User: What is the target, and where does the binder sit on it?

Advisor: The target is a nuclear transport factor 2 family protein from Flavobacterium. The site spans strands, helices and loops, mixing aromatic and aliphatic side chains with charged ones. None of these binders has been made or tested; structures and outcomes alike are computed.

User: The target sequence is: MKSSDTKESSIRAVLTNYFNGIYNGDVPLLQSVFYSQAIIGFDLSGETHFKTLNQYLEGVKNRKSPKELGEEFKMKIISLEIINNTAMAKVQVPIFEYDYYDFLSLIVVDGKWVISNKLASKVN

The starting design, a 91-residue minibinder, is: GKSREEQYLATLRAFSQMELSPRTKDQLLYLFKYYKAKRAGEEAELTPEQRKLAAEGLVFVRDLAEQYMDDPSDDEIEDVAIGMYALAYSP

Backbone model:
Amino acid sequence: MKSSDTKESSIRAVLTNYFNGIYNGDVPLLQSVFYSQAIIGFDLSGETHFKTLNQYLEGVKNRKSPKELGEEFKMKIISLEIINNTAMAKVQVPIFEYDYYDFLSLIVVDGKWVISNKLASKVN
Amino acid sequence: GKSREEQYLATLRAFSQMELSPRTKDQLLYLFKYYKAKRAGEEAELTPEQRKLAAEGLVFVRDLAEQYMDDPSDDEIEDVAIGMYALAYSP
């Protein structure tokens, strides 16, 4: 049986893969951390933009990654709250010369932690 | 009629629905680097190829902005370009 420490370790691994997926532009890795029907929202200047996972991944595929642009890896977990087989994470994703924050919802699907909701906003 | 902010947001909304090629994303990137340097009172360090991409990016941005904005100013075009960059290079 998984303990709360094991759940936290599993979730932190998913979040690390999420960060590395973004930093490296690694589409297969990013696809692996999301629920296939994840809701992906982005707030830009008070206008909300939603994408399907496929649209998000296509966007990642068709751009230079933060690594390709020579950016320093500065992504980190700010907070994590776990209730049974659900979790909420607040993470900081400073990329593309902006300071982004994400609220990520995670849930267990077929024994695996996946991101079910991503809401990002630019704070600078 | 629509406010300037509503026209700006309509332009970004239309852009967000477009599928973008890697070349278009490069165009927006180097146009953004041009504007970022300009705002800092600096000259952008762009190669001739990157300057060409930025110039093509400006044509793309202006053409789209003119569809949704009434006679957009150079400052408004700059704001649209920066917004499009943020959408194309979103987290």
């Amino acid at each position: 049986m998984k303990s709360s420490d094991t759940k936290e370790s599993s979730i932190r691994a998913v979040l690390t893969n999420y960060f590395n997926g973004i930093y490296n532009g690694d589409v297969p890795l990013l696809q692996s951390v999301f629920y296939s029907q994840a809701i992906i929202g982005f707030d830009l200047s008070g206008e909300t933009h939603f994408k399907t996972l496929n649209q998000y991944l296509e966007g990642v595929k068709n751009r230079k990654s933060p690594k390709e642009l020579g950016e320093e890896f500065k992504m980190k977990i700010i907070s994590l709250e776990i209730i049974n087989n659900t979790a909420m994470a607040k993470v900081q994703v400073p990329i593309f010369e902006y300071d982004y924050y994400d609220f990520l919802s995670l849930i267990v699907v077929d024994g695996k932690w996946v991101i079910s909701n991503k809401l990002a906003s630019k704070v600078n | 009629g629509k406010s300037r902010e509503e026209q700006y947001l309509a332009t970004l909304r239309a852009f967000s629905q477009m599928e973008l090629s890697p070349r278009t994303k490069d165009q927006l990137l180097y146009l953004f680097k041009y504007y970022k340097a300009k705002r800092a009172g600096e000259e952008a360090e762009l190669t001739p190829e990157q300057r060409k991409l930025a110039a093509e990016g400006l044509v793309f941005v202006r053409d789209l902005a003119e569809q949704y904005m009434d006679d957009p100013s150079d400052d408004e075009i700059e704001d649209v370009a920066i917004g499009m960059y943020a959408l194309a290079y979103s987290p």

How do they meet?

Advisor: Binder helix 1 lies against target E47 and H49. Helix 2 runs past target N62, R63, K64 and E97. Helix 4 and the tail meet target F42, L44, F96, Y98 and Y100.

User: If the starting design acquires R13K and L87Q, which way does binding move?

Advisor: Sharply downward, the prediction says. Binder R13 originally forms a salt bridge with target E47, while L87 rests on target F42, L44 and H49. The mutant cannot be placed reliably, so its contacts are unknown. Polar glutamine may suit that greasy patch poorly, but the trial does not separate the mutations.

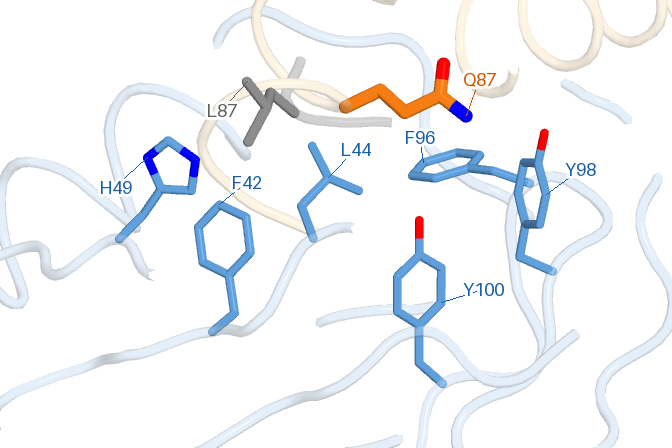
Binder L87Q near target F42, L44 and H49, with the old side chain gray, the new one orange and target residues blue. Here and below, any dashes link polar atoms that lie close in one sampled model; the text goes by what most predictions agree on, which may be fewer bonds.

User: Sort F32Y into a bin: stronger binder, weaker binder or no change.

Advisor: Weaker, as modelled. On helix 2, F32 lies against target E97 and Y98. Tyrosine trades that packing for a hydrogen bond to E97, apparently a poor exchange. The starting design remains the working design.

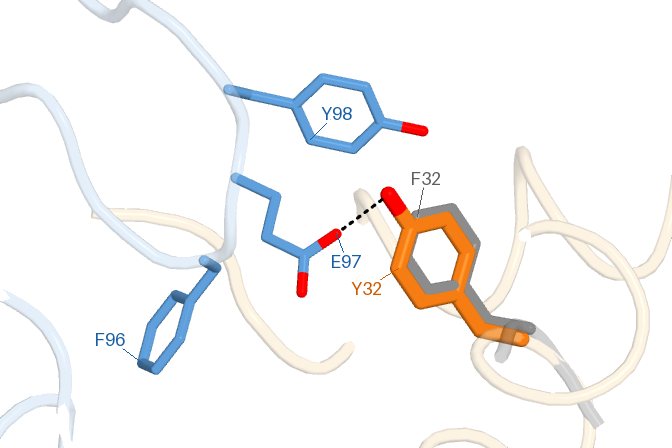
Binder F32Y beside target F96, E97 and Y98.

User: Evaluate L9N with L28I: better, worse or equivalent?

Advisor: A better predicted binder, so both mutations enter the working design. On helix 1, asparagine keeps leucine's contact with target E47 and adds a hydrogen bond, its amide being a natural partner for a carboxylate. Binder position 28 has no lasting target contact before or after. Elsewhere, the backbone of binder L20 now bonds to target N62, and binder Y85 settles against target F96. Neither mutation can take sole credit.

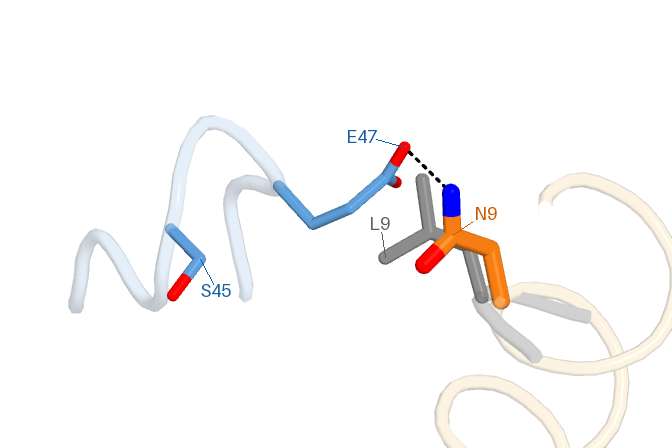
Binder L9N beside target S45 and E47.

User: Suppose the working design takes on P91W. Where does binding go?

Advisor: It is expected to fall steeply. P91, the binder's last residue, nestles against target F42 and Y100 while its backbone hydrogen-bonds to target Y56 and K118. Tryptophan keeps those bonds and F42, but leaves Y100 to binder S90 and spreads over target G41, H49, K51 and Y56. The wider contact does not explain the loss; perhaps the large ring fits awkwardly.

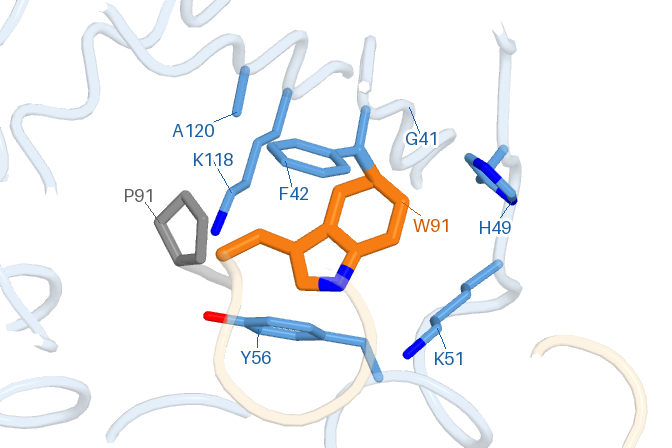
Binder P91W among target F42, H49, K51, Y56 and K118.

User: Which bin does P91F belong in?

Advisor: Much weaker, by prediction. Proline's defined seat on target F42 and Y100 gives way to a complex too uncertain to read. Aromatic bulk may again be the trouble.

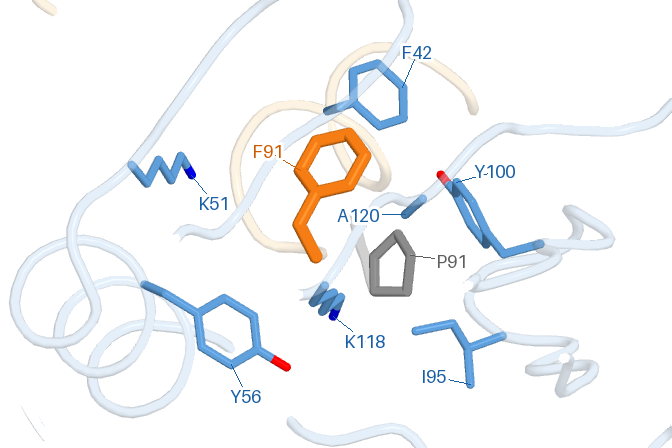
Binder P91F near target F42, Y56, Y100 and K118.

User: And is P91L better, worse or equivalent?

Advisor: Far worse in the calculation, again without a dependable arrangement on the target. Leucine is hydrophobic but not aromatic, which suggests that proline's compactness or constrained backbone is what matters. P91 stays.

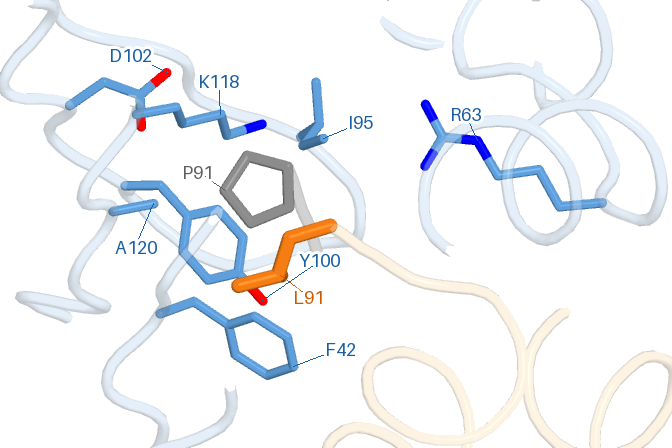
Binder P91L near target F42, I95, Y100 and K118.

User: Which direction would binding take with P22A?

Advisor: Probably neither; the prediction stays flat. Alanine touches target N62 from the start of helix 2 just as proline does, so the ring seems dispensable here. The working design keeps P22.

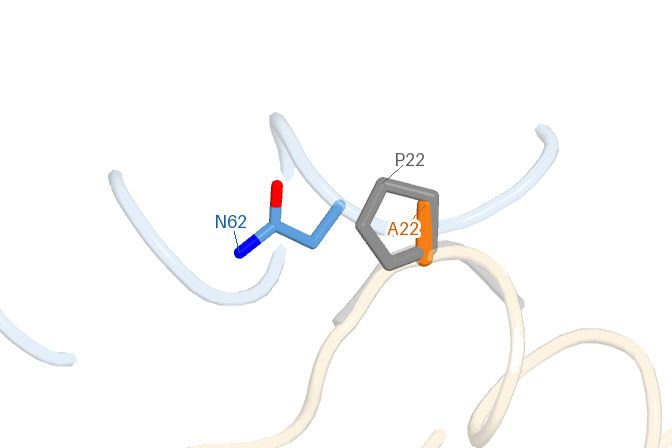
Binder P22A beside target N62.

User: Classify R13L plus F32Q: stronger, weaker or unchanged?

Advisor: Predicted weaker, so neither is kept. Leucine cannot replace arginine's salt bridge to target E47 and only grazes target H49. Glutamine gives up phenylalanine's packing against target Y98 for a hydrogen bond to target E97. That echoes F32Y, though either mutation could be responsible.

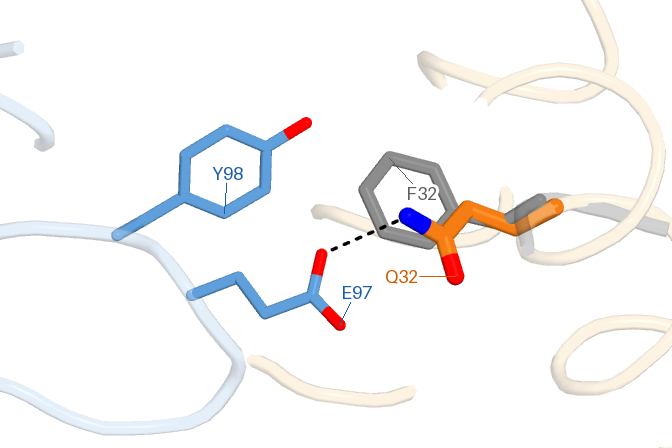
Binder F32Q beside target E97 and Y98.

User: How do you evaluate Y85S with S90Q?

Advisor: As a much worse binder, computationally, and the pair is dropped. Binder Y85 lies against target F96 and Y98 and hydrogen-bonds to the F96 backbone; serine offers only a hydrogen bond to Y98. At binder position 90, glutamine preserves the contact with target F42 and the backbone bond to target R63. Binder A86 picks up target Y98 and K122, and P91 reaches target A120, without making up the difference. Losing the aromatic ring is the likelier cause, but it is not isolated.

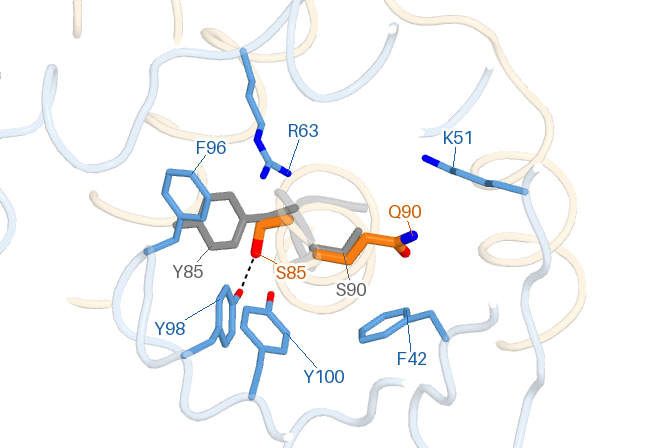
Binder Y85S and S90Q with target F42, R63, F96 and Y98.

User: Imagine adding A86P. Does binding rise or fall?

Advisor: It is expected to hold about level, so the mutation is not adopted. Alanine on helix 4 touches target L44, whereas proline meets target Y98 and K122. The backbone of binder G83 gains a bond to target S45, among other new contacts, but binder N9 lets go of target E47 and L20 of target N62. The gains and losses plausibly cancel.

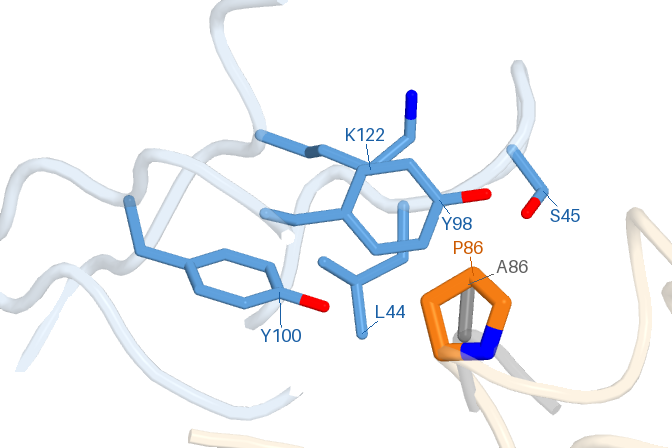
Binder A86P among target L44, S45, Y98 and K122.

User: Where does K33V sort: stronger, weaker or no change?

Advisor: Far weaker, as predicted. Lysine on helix 2 pairs with the negative charge of target E97. Short, neutral valine cannot, and sits against target K64 as the whole binder shifts. New contacts form along helix 2, but binder N9 loses its bond to target E47, and binder L20 and P22 leave target N62. The salt bridge may help position the helix, and K33 stays.

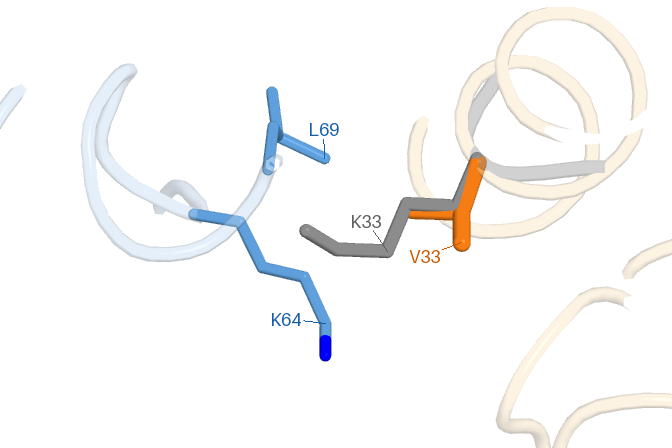
Binder K33V near target K64 and L69, with the old binder laid onto the new pose.

User: Evaluate A86I.

Advisor: A better binder in the prediction, and the new working design. Alanine reaches only target L44. Isoleucine keeps that and adds target F42, Y98 and K122. Its branched hydrocarbon probably fills space between those rings and the nonpolar stem of the lysine.

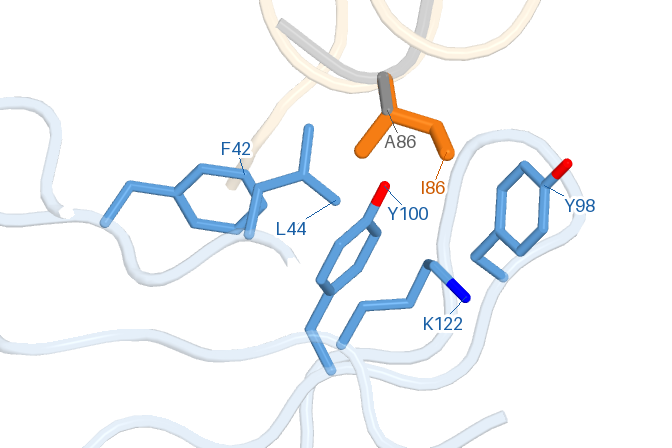
Binder A86I among target F42, L44, Y98 and K122.

User: If that design acquires P22N and Y89I, how does binding move?

Advisor: A long way down, by computation, so both are discarded. Binder position 22 loses its hold on target N62. Y89 lies against target R63 and F96; isoleucine keeps F96 but meets R63 only through a backbone hydrogen bond. Binder S90 gains contacts with target K51 and G59, while binder N9, S16 and L20 lose their hydrogen bonds to the target. The blame cannot be divided from this trial.

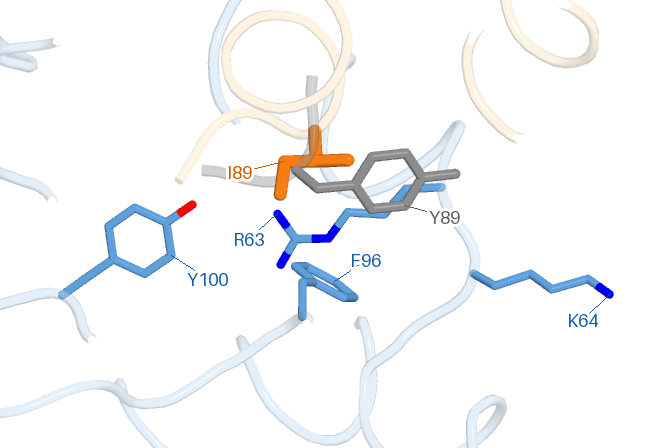
Binder Y89I near target R63, K64 and F96.

User: Put Y89W, on its own, in a bin.

Advisor: Much weaker predicted binding, so Y89 stays. Tryptophan retains target R63 and F96 and adds K64. However, binder P91 comes off target F42, and binder K25 ends up near the like charge of R63. The larger ring may gain its contact by disturbing its neighbours.

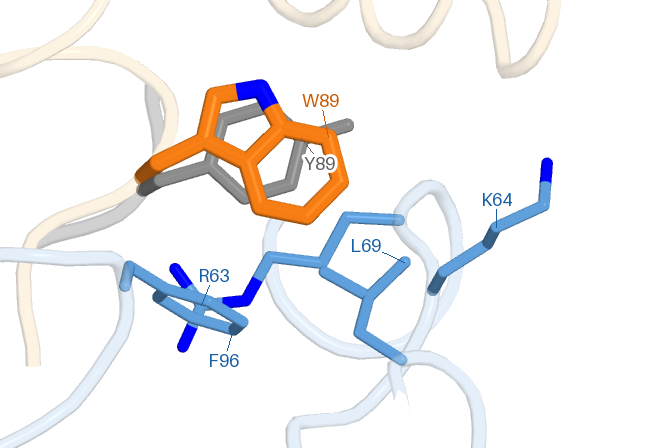
Binder Y89W among target R63, K64, L69 and F96.

User: Is I86F better, worse or equivalent?

Advisor: Worse, as modelled, and I86 remains. Phenylalanine still meets target L44, Y98 and K122 but misses F42. Of the side chains tried here, only isoleucine reaches F42, suggesting that shape counts for more than size.

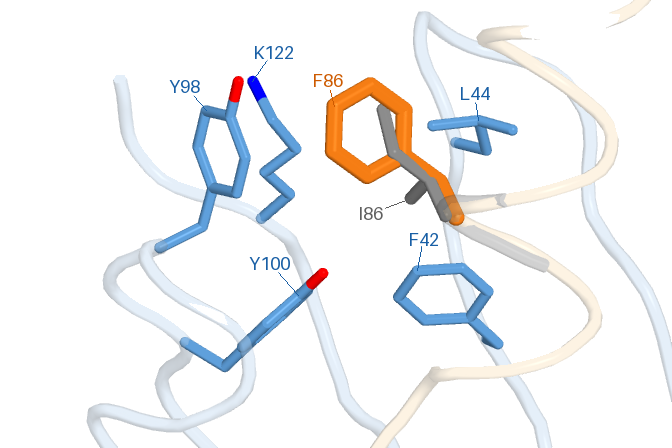
Binder I86F among target F42, L44, Y98 and K122.

User: Which way would K25Y send binding?

Advisor: Upward, the prediction says, and it joins the working design. Lysine on helix 2 lies along target G59, N62 and R63, hydrogen-bonding to the G59 backbone. Tyrosine loses that bond but covers the same residues. A neutral ring is plausibly a better neighbour for arginine than another positive charge.

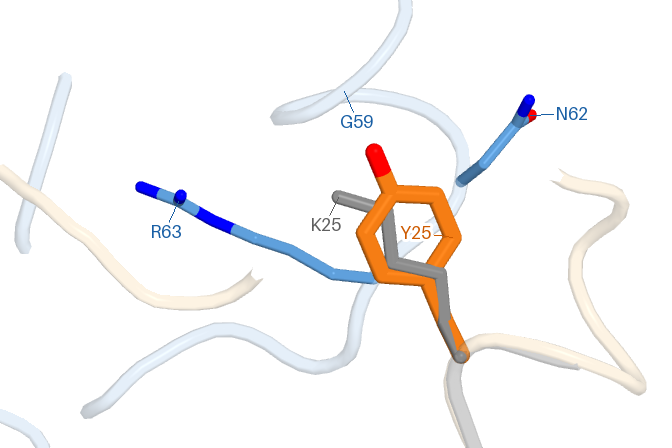
Binder K25Y beside target G59, N62 and R63.

User: Sort Y25D together with Y89W.

Advisor: Weaker by prediction, so neither carries forward. Aspartate touches only target R63, giving up G59 and N62. Tryptophan again adds target K64 while binder P91 loses target F42, and binder E19 comes near the similarly negative target E58. An opposite charge beside R63 does not rescue the pair, though its separate effect is unknown.

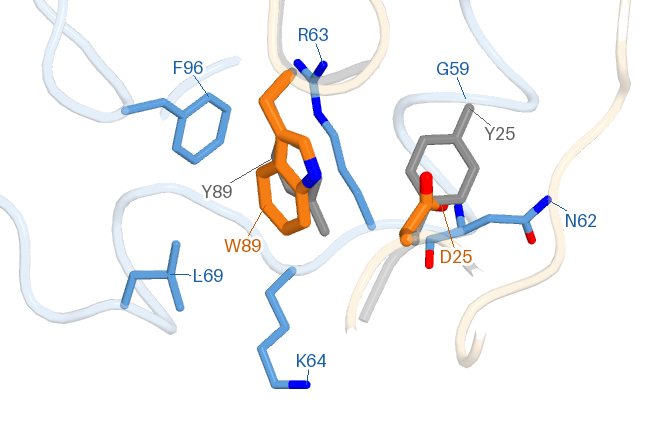
Binder Y25D and Y89W with target G59, N62, R63, K64 and F96.

User: Evaluate E5R: better, worse or equivalent?

Advisor: About equivalent in predicted binding, so E5 stays. Glutamate on helix 1 has no persistent target partner, while arginine hydrogen-bonds to the backbone of target S45. That bond may be too small a gain to repay ordering a long, flexible side chain.

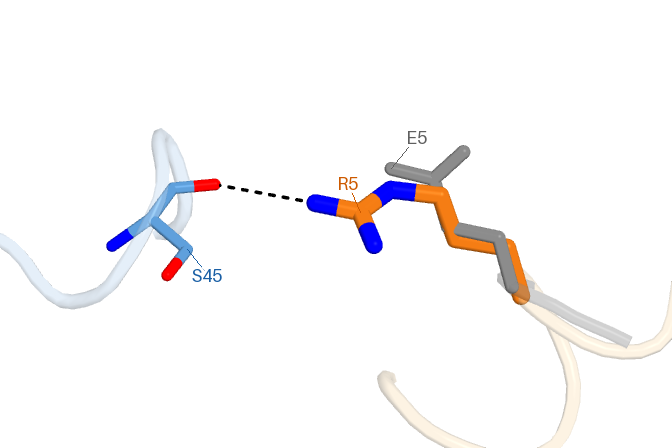
Binder E5R beside target S45.

User: Which design comes out best overall?

Advisor: The one carrying L9N, L28I, A86I and K25Y. It is predicted to bind far better than the start, with a confidently modelled interface.

Its sequence is: GKSREEQYNATLRAFSQMELSPRTYDQILYLFKYYKAKRAGEEAELTPEQRKLAAEGLVFVRDLAEQYMDDPSDDEIEDVAIGMYILAYSP

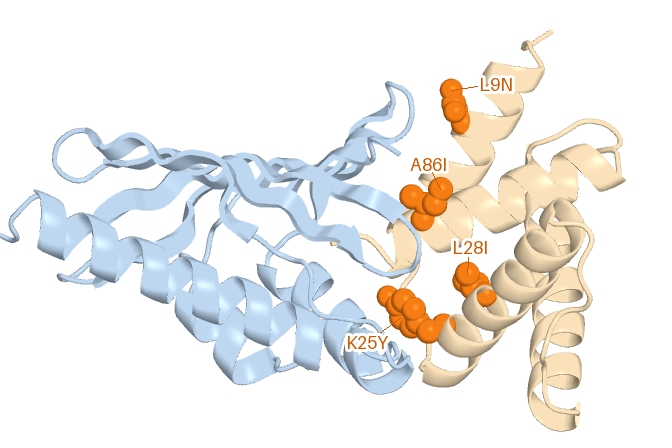
The whole final complex, with the target pale blue, the binder pale orange and side chains that differ from the start as orange spheres.

User: So what does this target want from a binder?

Advisor: The predictions favor a closely fitted, largely hydrophobic helix 4 and tail. That means branched I86 against target F42, L44 and Y98, tyrosine at binder position 89 against target R63 and F96, and compact P91 on target F42 and Y100, its backbone bonded to target Y56 and K118. The binder's aromatic Y85 and aliphatic L87 also look worth keeping, though that evidence comes from paired mutations.

On helix 2, they favor a neutral aromatic at position 25 beside target R63, and phenylalanine at 32 against target Y98. Lysine is preferred to valine at 33, although its salt bridge to target E97 is not a steady feature of the final complex, where binder K36 pairs with E97. Position 22 tolerates alanine. On helix 1, paired mutations point to polar N9 and positive R13 as partners for target E47.

The predictions disfavor larger side chains at binder position 91, tryptophan at 89, phenylalanine in place of I86, and trading packing at 32 for a hydrogen bond. An added contact seems to help most when the existing fit survives it.